# Tuning a nanobody against a YbjN domain protein

The target is a YbjN domain-containing protein from Oscillatoriophycideae.

Target sequence: MAEAFDRLTIGMTEKILGYVSSSYKEIGNRTYVFVIDDVKVLLVNNGSSLQFRANFNGDHSLSKANEWNETKRFTRCYVESDGSIVLEADYSFDGGFTIENLVNFLEIFKVSLQTFCSEVL

Starting nanobody, numbered sequentially along the chain: QVKLQESGGGLVQPGGSLRLSCASSVPLSSIEIMGWYRQAPGKQRELVAGIVSERLISYADSVKGRFTISRDDAKNTVFLQMNSLTTEDTAVYYCNALVTADGDLESYWGQGTQVTVSS

Predicted complex (target, then binder):
């Protein structure tokens, strides 16, 4: 049975990011910037949950964002007042997590991000 | 605590193939993530392929479709099948294991095996 954890440490985070990205940097308050396919992604750990967030400048379509949310699972997106668009996914540590579950969450976000870049951007 | 021994490197012509092996001193079921990294002269070490389970495998973009990572739990060994090699694949290849220790992850490295692709 795989070992379960109830907190994500800085050491765990850096080792996992080294597995999935060649480039990452801690920017304070348990937040990292890392790279997937030349896209910068934020990893935000608030102690009880983990968020991935990607932001894209430009003048993006509200209707495409709504269509994404209506038809895709696992992520959400929204257009900000300046026209930029954000793609986010969240993972709760409540009830514990395994390393495999956390890596799977990241892989799902990576695939979603790739699809997002081709269909929405 | 975890010892990793790479083998299978060598000299090969462009377009050729090599199969790397990484033998582990502990059962693979006790390791969270195993991976292959490489380091070319003057460059930083980079991930090549990683495996958590048969359904959760990651590859660097530069090797997708050419390299295949696999594992044999009975032999405590992870493999990297490298096909369609180019001179850009020349590097020292390292095996890495991530294991849990005291509520955190510890990283263990092998000593590396040289792969040289040259005509």
């Amino acid at each position: 049975m795989a070992e379960a954890f109830d907190r994500l440490t800085i050491g765990m985070t850096e080792k996992i990011l080294g597995y999935v990205s060649s480039s990452y940097k801690e920017i304070g308050n348990r937040t990292y910037v890392f790279v997937i396919d030349d896209v910068k992604v934020l990893l935000v750990n608030n102690g009880s949950s983990l968020q991935f967030r990607a932001n894209f400048n430009g003048d993006h379509s509200l209707s495409k964002a709504n269509e994404w949310n209506e038809t895709k699972r696992f992520t959400r997106c929204y257009v900000e007042s300046d026209g930029s668009i954000v793609l986010e996914a969240d993972y709760s540590f409540d009830g514990g997590f395994t390393i495999e579950n956390l890596v799977n969450f990241l892989e799902i976000f990576k695939v979603s991000l790739q699809t997002f870049c081709s269909e929405v951007l | 605590q975890v010892k990793l021994q790479e083998s299978g490197g060598g000299l090969v012509q462009p377009g050729g193939s090599l199969r790397l092996s990484c033998a582990s001193s502990v059962p693979l079921s006790s390791i969270e993530i195993m991976g292959w990294y490489r380091q070319a002269p003057g460059k930083q070490r980079e991930l090549v392929a990683g495996i958590v389970s048969e359904r959760l495998i990651s590859y660097a973009d530069s090797v997708k479709g050419r390299f295949t990572i696999s594992r044999d739990d009975a032999k405590n060994t992870v493999f990297l099948q490298m096909n369609s090699l180019t001179t850009e694949d020349t590097a020292v290849y390292y095996c890495n294991a991530l294991v849990t220790a005291d509520g955190d992850l510890e990283s263990y490295w092998g000593q590396g095996t040289q792969v040289t692709v040259s005509s």

Every structure and every effect on binding here is a computational prediction, not a measurement.

## Mutant 1: V52L, S58R

V52L with S58R is predicted to strengthen binding. In CDR2, L52 keeps the valine's contacts with target E100 and V103. Where S58 only rests against target Y19, R58 also reaches V20 and hydrogen-bonds to the backbone of both, though it sits near the like-charged target K110. Arginine's reach is a plausible explanation, but neither substitution is isolated. Both carry forward.

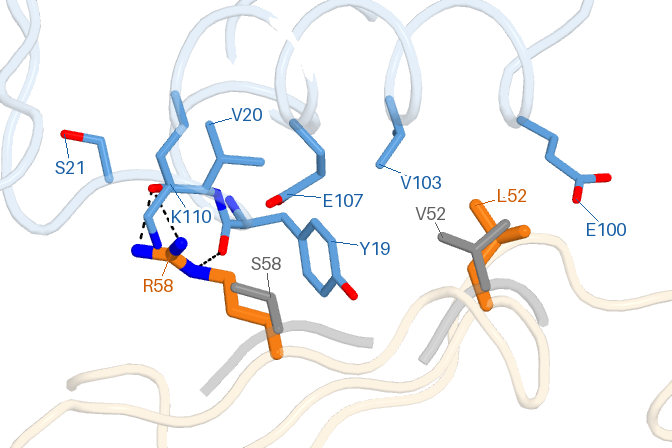
S58R and V52L beside target Y19, V20, E100, V103 and K110, with old side chains gray, new ones orange and target residues blue. Each close-up shows one of several predicted models, with close polar atoms joined by dashes; the text goes by what most predictions agree on, which may be fewer bonds.

## Mutant 2: E32N

I'd call E32N a big winner for predicted binding. This CDR1 position lies against target I99 before and after, and binder L52 picks up target Y19. Those contacts hardly explain so large a gain. Possibly a neutral amide suits a hydrophobic neighbor better than a charged carboxylate does. N32 joins the running best.

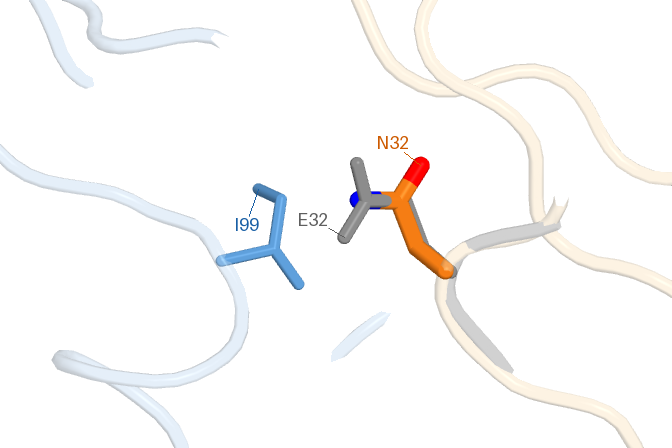
E32N next to target I99.

## Mutant 3: L56A, T100I

According to the prediction, L56A plus T100I makes the binder far worse at holding the target. No reliable pose emerges, so only the old contacts offer clues. Alanine trims the CDR2 leucine that leans on target E100. In CDR3, isoleucine removes the hydroxyl of T100, which hydrogen-bonds to target E3 and rests on F5. Either could be responsible.

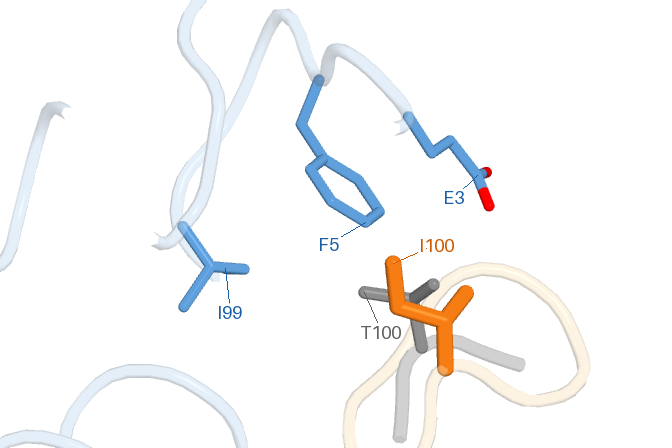
T100I with target E3, F5 and I99.

## Mutant 4: L52F, S107K

Predicted binding after L52F and S107K is far worse than that of the running best, with no dependable placement on the target. Binder L52 nestles among target Y19, E100 and V103, where a rigid ring may not fit. Binder S107, in CDR3, touches target K15, so lysine could bring two positive charges together.

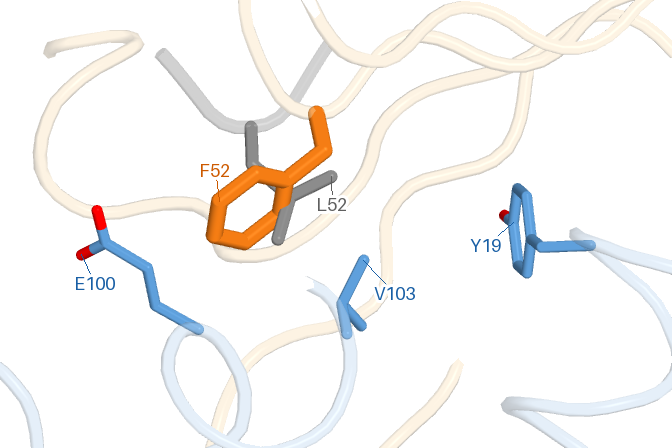
L52F among target Y19, E100 and V103.

## Mutant 5: T100G

T100G is predicted to weaken binding. Glycine only grazes target E3 and F5, giving up threonine's hydrogen bond to the first and its packing against the second. That loss probably explains the drop, and glycine may also loosen CDR3. The running best keeps T100.

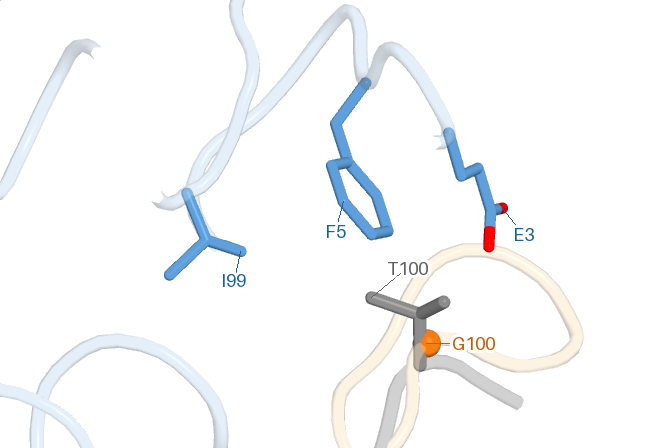
T100G near target E3, F5 and I99.

## Mutant 6: S53I, L105F

I'd call S53I with L105F a heavy loser for predicted binding. Binder L105 normally fits against target M12, K15 and I99, with a backbone hydrogen bond to K15, while S53 just brushes target E100. The mutant docks differently: F105 meets target Y24, V33 and V35, and I53 meets target K40. Binder R58 also loses its bond to target V20. I suspect the ring is too bulky for the leucine's site, though I53 may contribute.

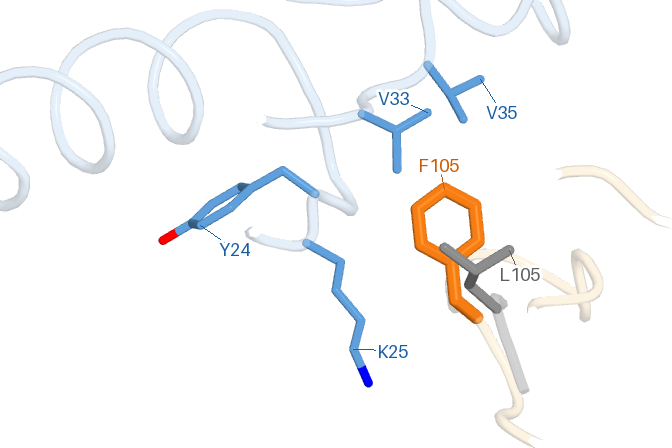
L105F with target Y24, K25, V33 and V35, the old binder laid onto the new pose.

## Mutant 7: L56K, R58Y, L98Q, G103A

According to the prediction, L56K, R58Y, L98Q and G103A together leave the binder much worse at holding the target. The pose is uncertain. In the running best, R58 hydrogen-bonds to the target V20 backbone and forms a salt bridge with target E107, a charge pairing tyrosine cannot make. The leucines against target E100 and K15 also turn polar, and binder position 103 gains a methyl near target F5, T9 and M12. I can't apportion the blame.

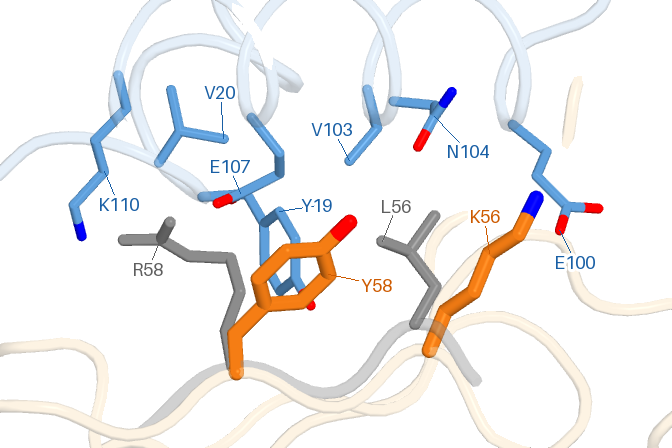
R58Y and L56K laid onto the earlier design's pose, with target Y19, V20, E100 and E107.

## Mutant 8: G50M, R58Y, G103F, D104Y

Binding after G50M, R58Y, G103F and D104Y is computed to fall far below the running best, without a trustworthy pose. Large side chains replace binder G50, beside target Y19, and binder G103, beside target M12, so crowding is plausible. The mutant also gives up R58's charge and the CDR3 aspartate that hydrogen-bonds to target T9 and the M12 backbone.

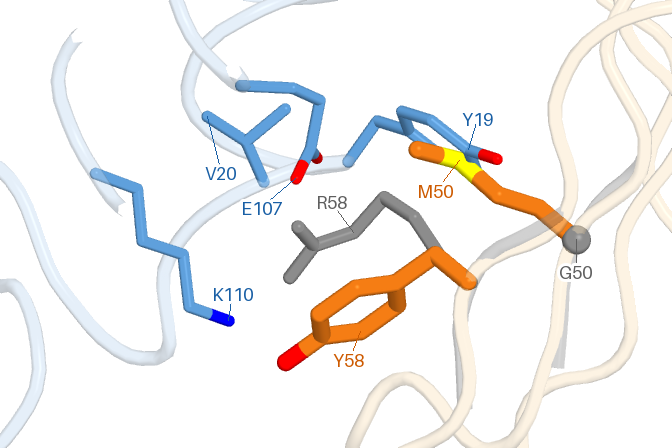
R58Y and G50M laid onto the earlier design's pose, with target Y19, V20, E107 and K110.

## Mutant 9: N32L, R58I, L98S, S107E

Combining N32L, R58I, L98S and S107E sharply weakens predicted binding. Target K15 gains a hydrogen bond from binder S98 and a salt bridge from binder E107. However, L32 scarcely reaches target I99, and I58 rests on target Y19 and V103 without arginine's polar bonds. Binder D104 also loses its bond to the target M12 backbone. The new interactions apparently don't cover the losses.

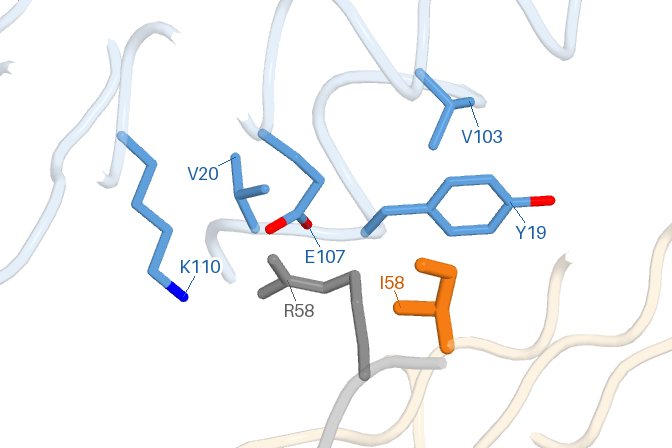
R58I with target Y19, V20, V103, E107 and K110.

## Mutant 10: G50S, D104H

I'd call G50S plus D104H a major loser for predicted binding, and no credible pose results. Even serine may be too large at binder position 50, next to target Y19. Histidine is bulkier than aspartate and lacks its carboxylate, so it may not reproduce the hydrogen bonds to target T9 and M12.

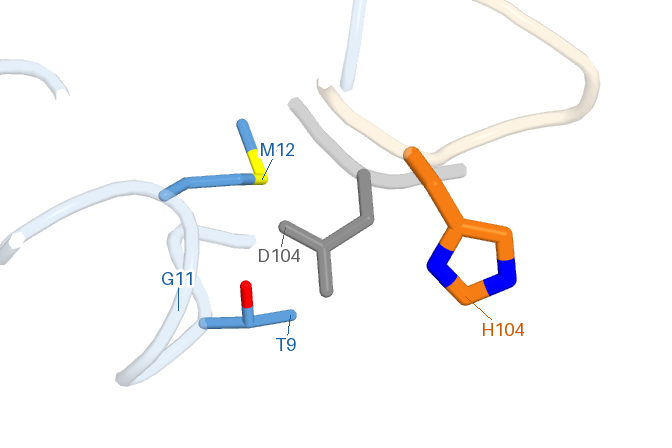
D104H with target T9, G11 and M12.

## Mutant 11: N32V, G50K, T100S, D104H

According to the prediction, N32V, G50K, T100S and D104H make the binder far worse at holding the target. Its placement is unresolved. V32 puts a branched side chain by target I99, and S100 keeps a hydroxyl but drops a methyl near target F5. Binder G50 and D104 are again replaced together, so their effects remain entangled.

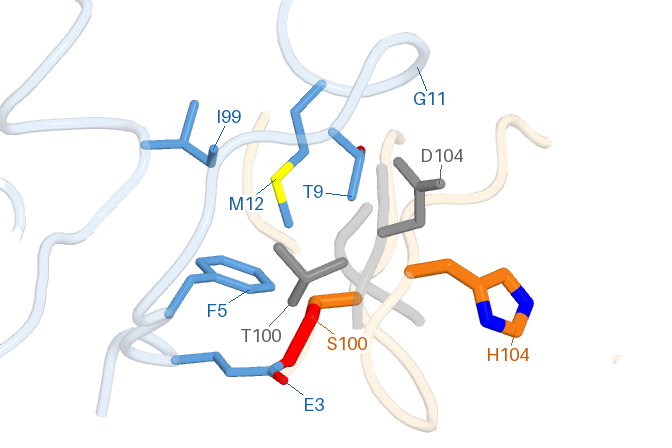
T100S and D104H with target E3, F5, T9 and M12.

## Mutant 12: R58M

Modelled binding after R58M is worse than that of the running best. Methionine lies against target Y19 and V103, but loses the V20 backbone bond and the salt bridge to target E107. Binder G35 and Y37 gain contacts around target G18 and Y19, yet the net effect is still unfavorable. This single substitution suggests that arginine's polar tip is worth having, even near target K110.

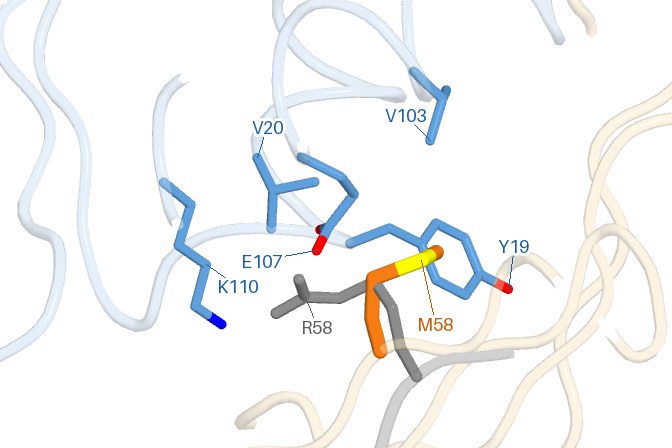
R58M with target Y19, V20, V103, E107 and K110.

## Mutant 13: S53T

S53T leaves predicted binding essentially unchanged. Serine and threonine both just skim target E100, so the extra methyl seems to have little to do. The running best keeps S53.

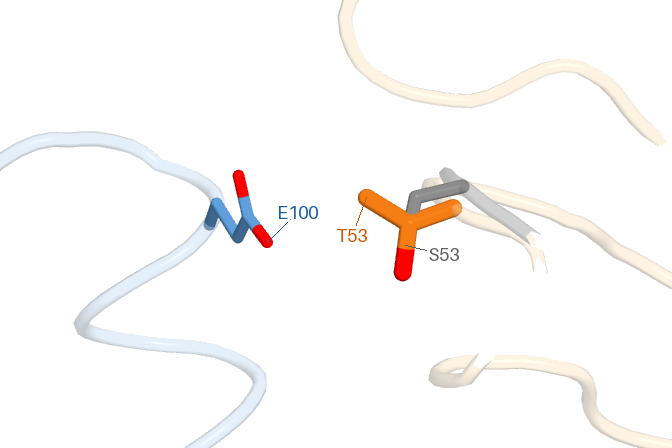
S53T beside target E100.

## Mutant 14: G50S, L52I, L98N, S107D

I'd call G50S, L52I, L98N and S107D a badly losing set for predicted binding. There is no convincing pose to inspect. S50 and I52 reshape CDR2 beside target Y19, while N98 removes a leucine that rests on target K15. Binder D107 could in principle pair with that lysine, but any benefit fails to rescue the combination.

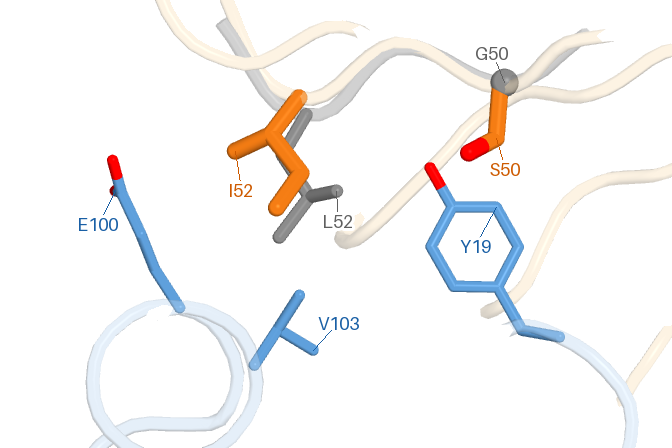
L52I and G50S laid onto the earlier design's pose, with target Y19, E100 and V103.

## Mutant 15: L52M, L98F, D104Y, L105H

According to the prediction, L52M, L98F, D104Y and L105H greatly loosen the binder's hold on the target. The docking is too uncertain to read. M52 alters the side chain facing target V103, while rings replace the CDR3 residues lying along target T9, M12 and K15. Crowding and lost hydrogen bonds are both reasonable guesses.

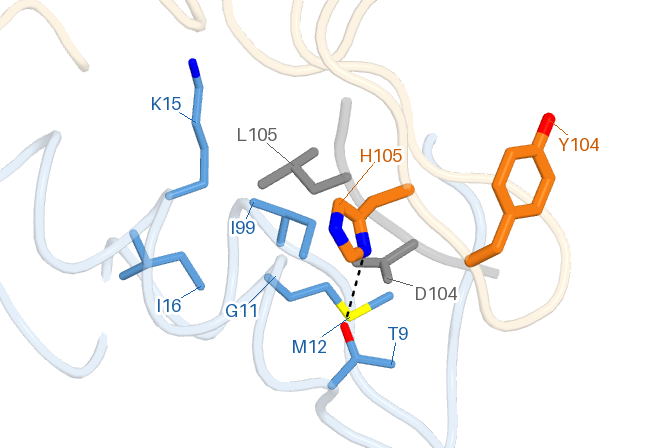
L105H and D104Y with target T9, M12, K15, I16 and I99.

## Mutant 16: L52V, S53T, T100G, A101V

Predicted binding after L52V, S53T, T100G and A101V is better than that of the running best. The restored V52 keeps target E100 and V103 but lets go of Y19, and T53 now settles against target E100. G100 again hardly reaches target E3 or F5, and binder position 101 has no stable target contact before or after. Elsewhere, binder I33 gains target I99 and binder L56 gains target N104.

Alone, T100G hurts and S53T is neutral, so the gain seems to come from L52V, A101V or an interplay within the set. All four carry forward.

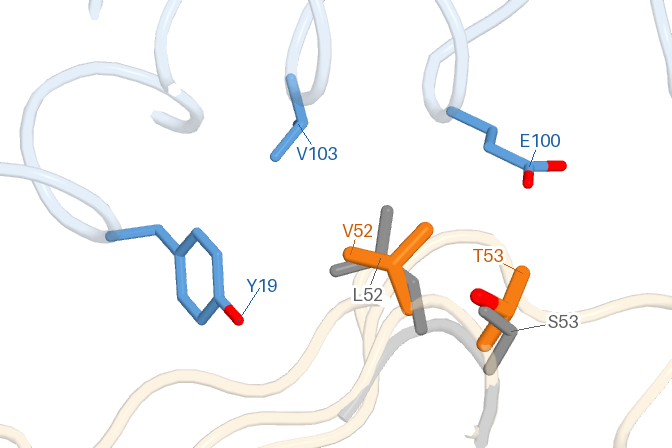
L52V and S53T with target Y19, E100 and V103.

## The best design and what the target wants

Mutant 16 is the best overall, with a confidently modelled interface and far better predicted binding than the start. Its net substitutions are E32N, S53T, S58R, T100G and A101V.

Final sequence: QVKLQESGGGLVQPGGSLRLSCASSVPLSSINIMGWYRQAPGKQRELVAGIVTERLIRYADSVKGRFTISRDDAKNTVFLQMNSLTTEDTAVYYCNALVGVDGDLESYWGQGTQVTVSS

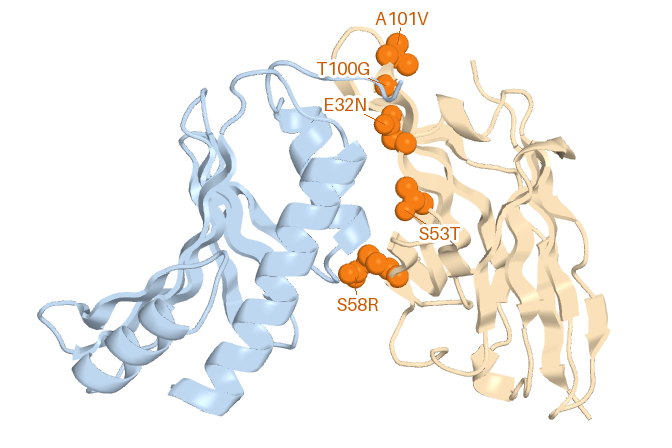
The whole final complex, with the target pale blue, the binder pale orange and side chains that differ from the start as orange spheres.

The predictions favor a binder that covers the hydrophobic helical surface around target M12, I16, Y19, I99 and V103 with modest aliphatic side chains. Binder I33, L47, V52, L56 and L105 do that job, while L98 rests along target K15.

The clearest preferences are neutral asparagine over glutamate at binder position 32, beside target I99, and arginine at 58, where it reaches the target's V20 backbone and E107. Position 53 accepts serine or threonine. Threonine beats glycine at binder position 100 in isolation, although the best combination does without it.

The predictions also favor keeping binder G50 against target Y19 and binder D104 bonded to target T9 and M12. They discourage rings at binder positions 52 and 103–105, and replacing the leucines at 56 and 98. Treat these last points as provisional, since those changes only ever appear alongside other substitutions.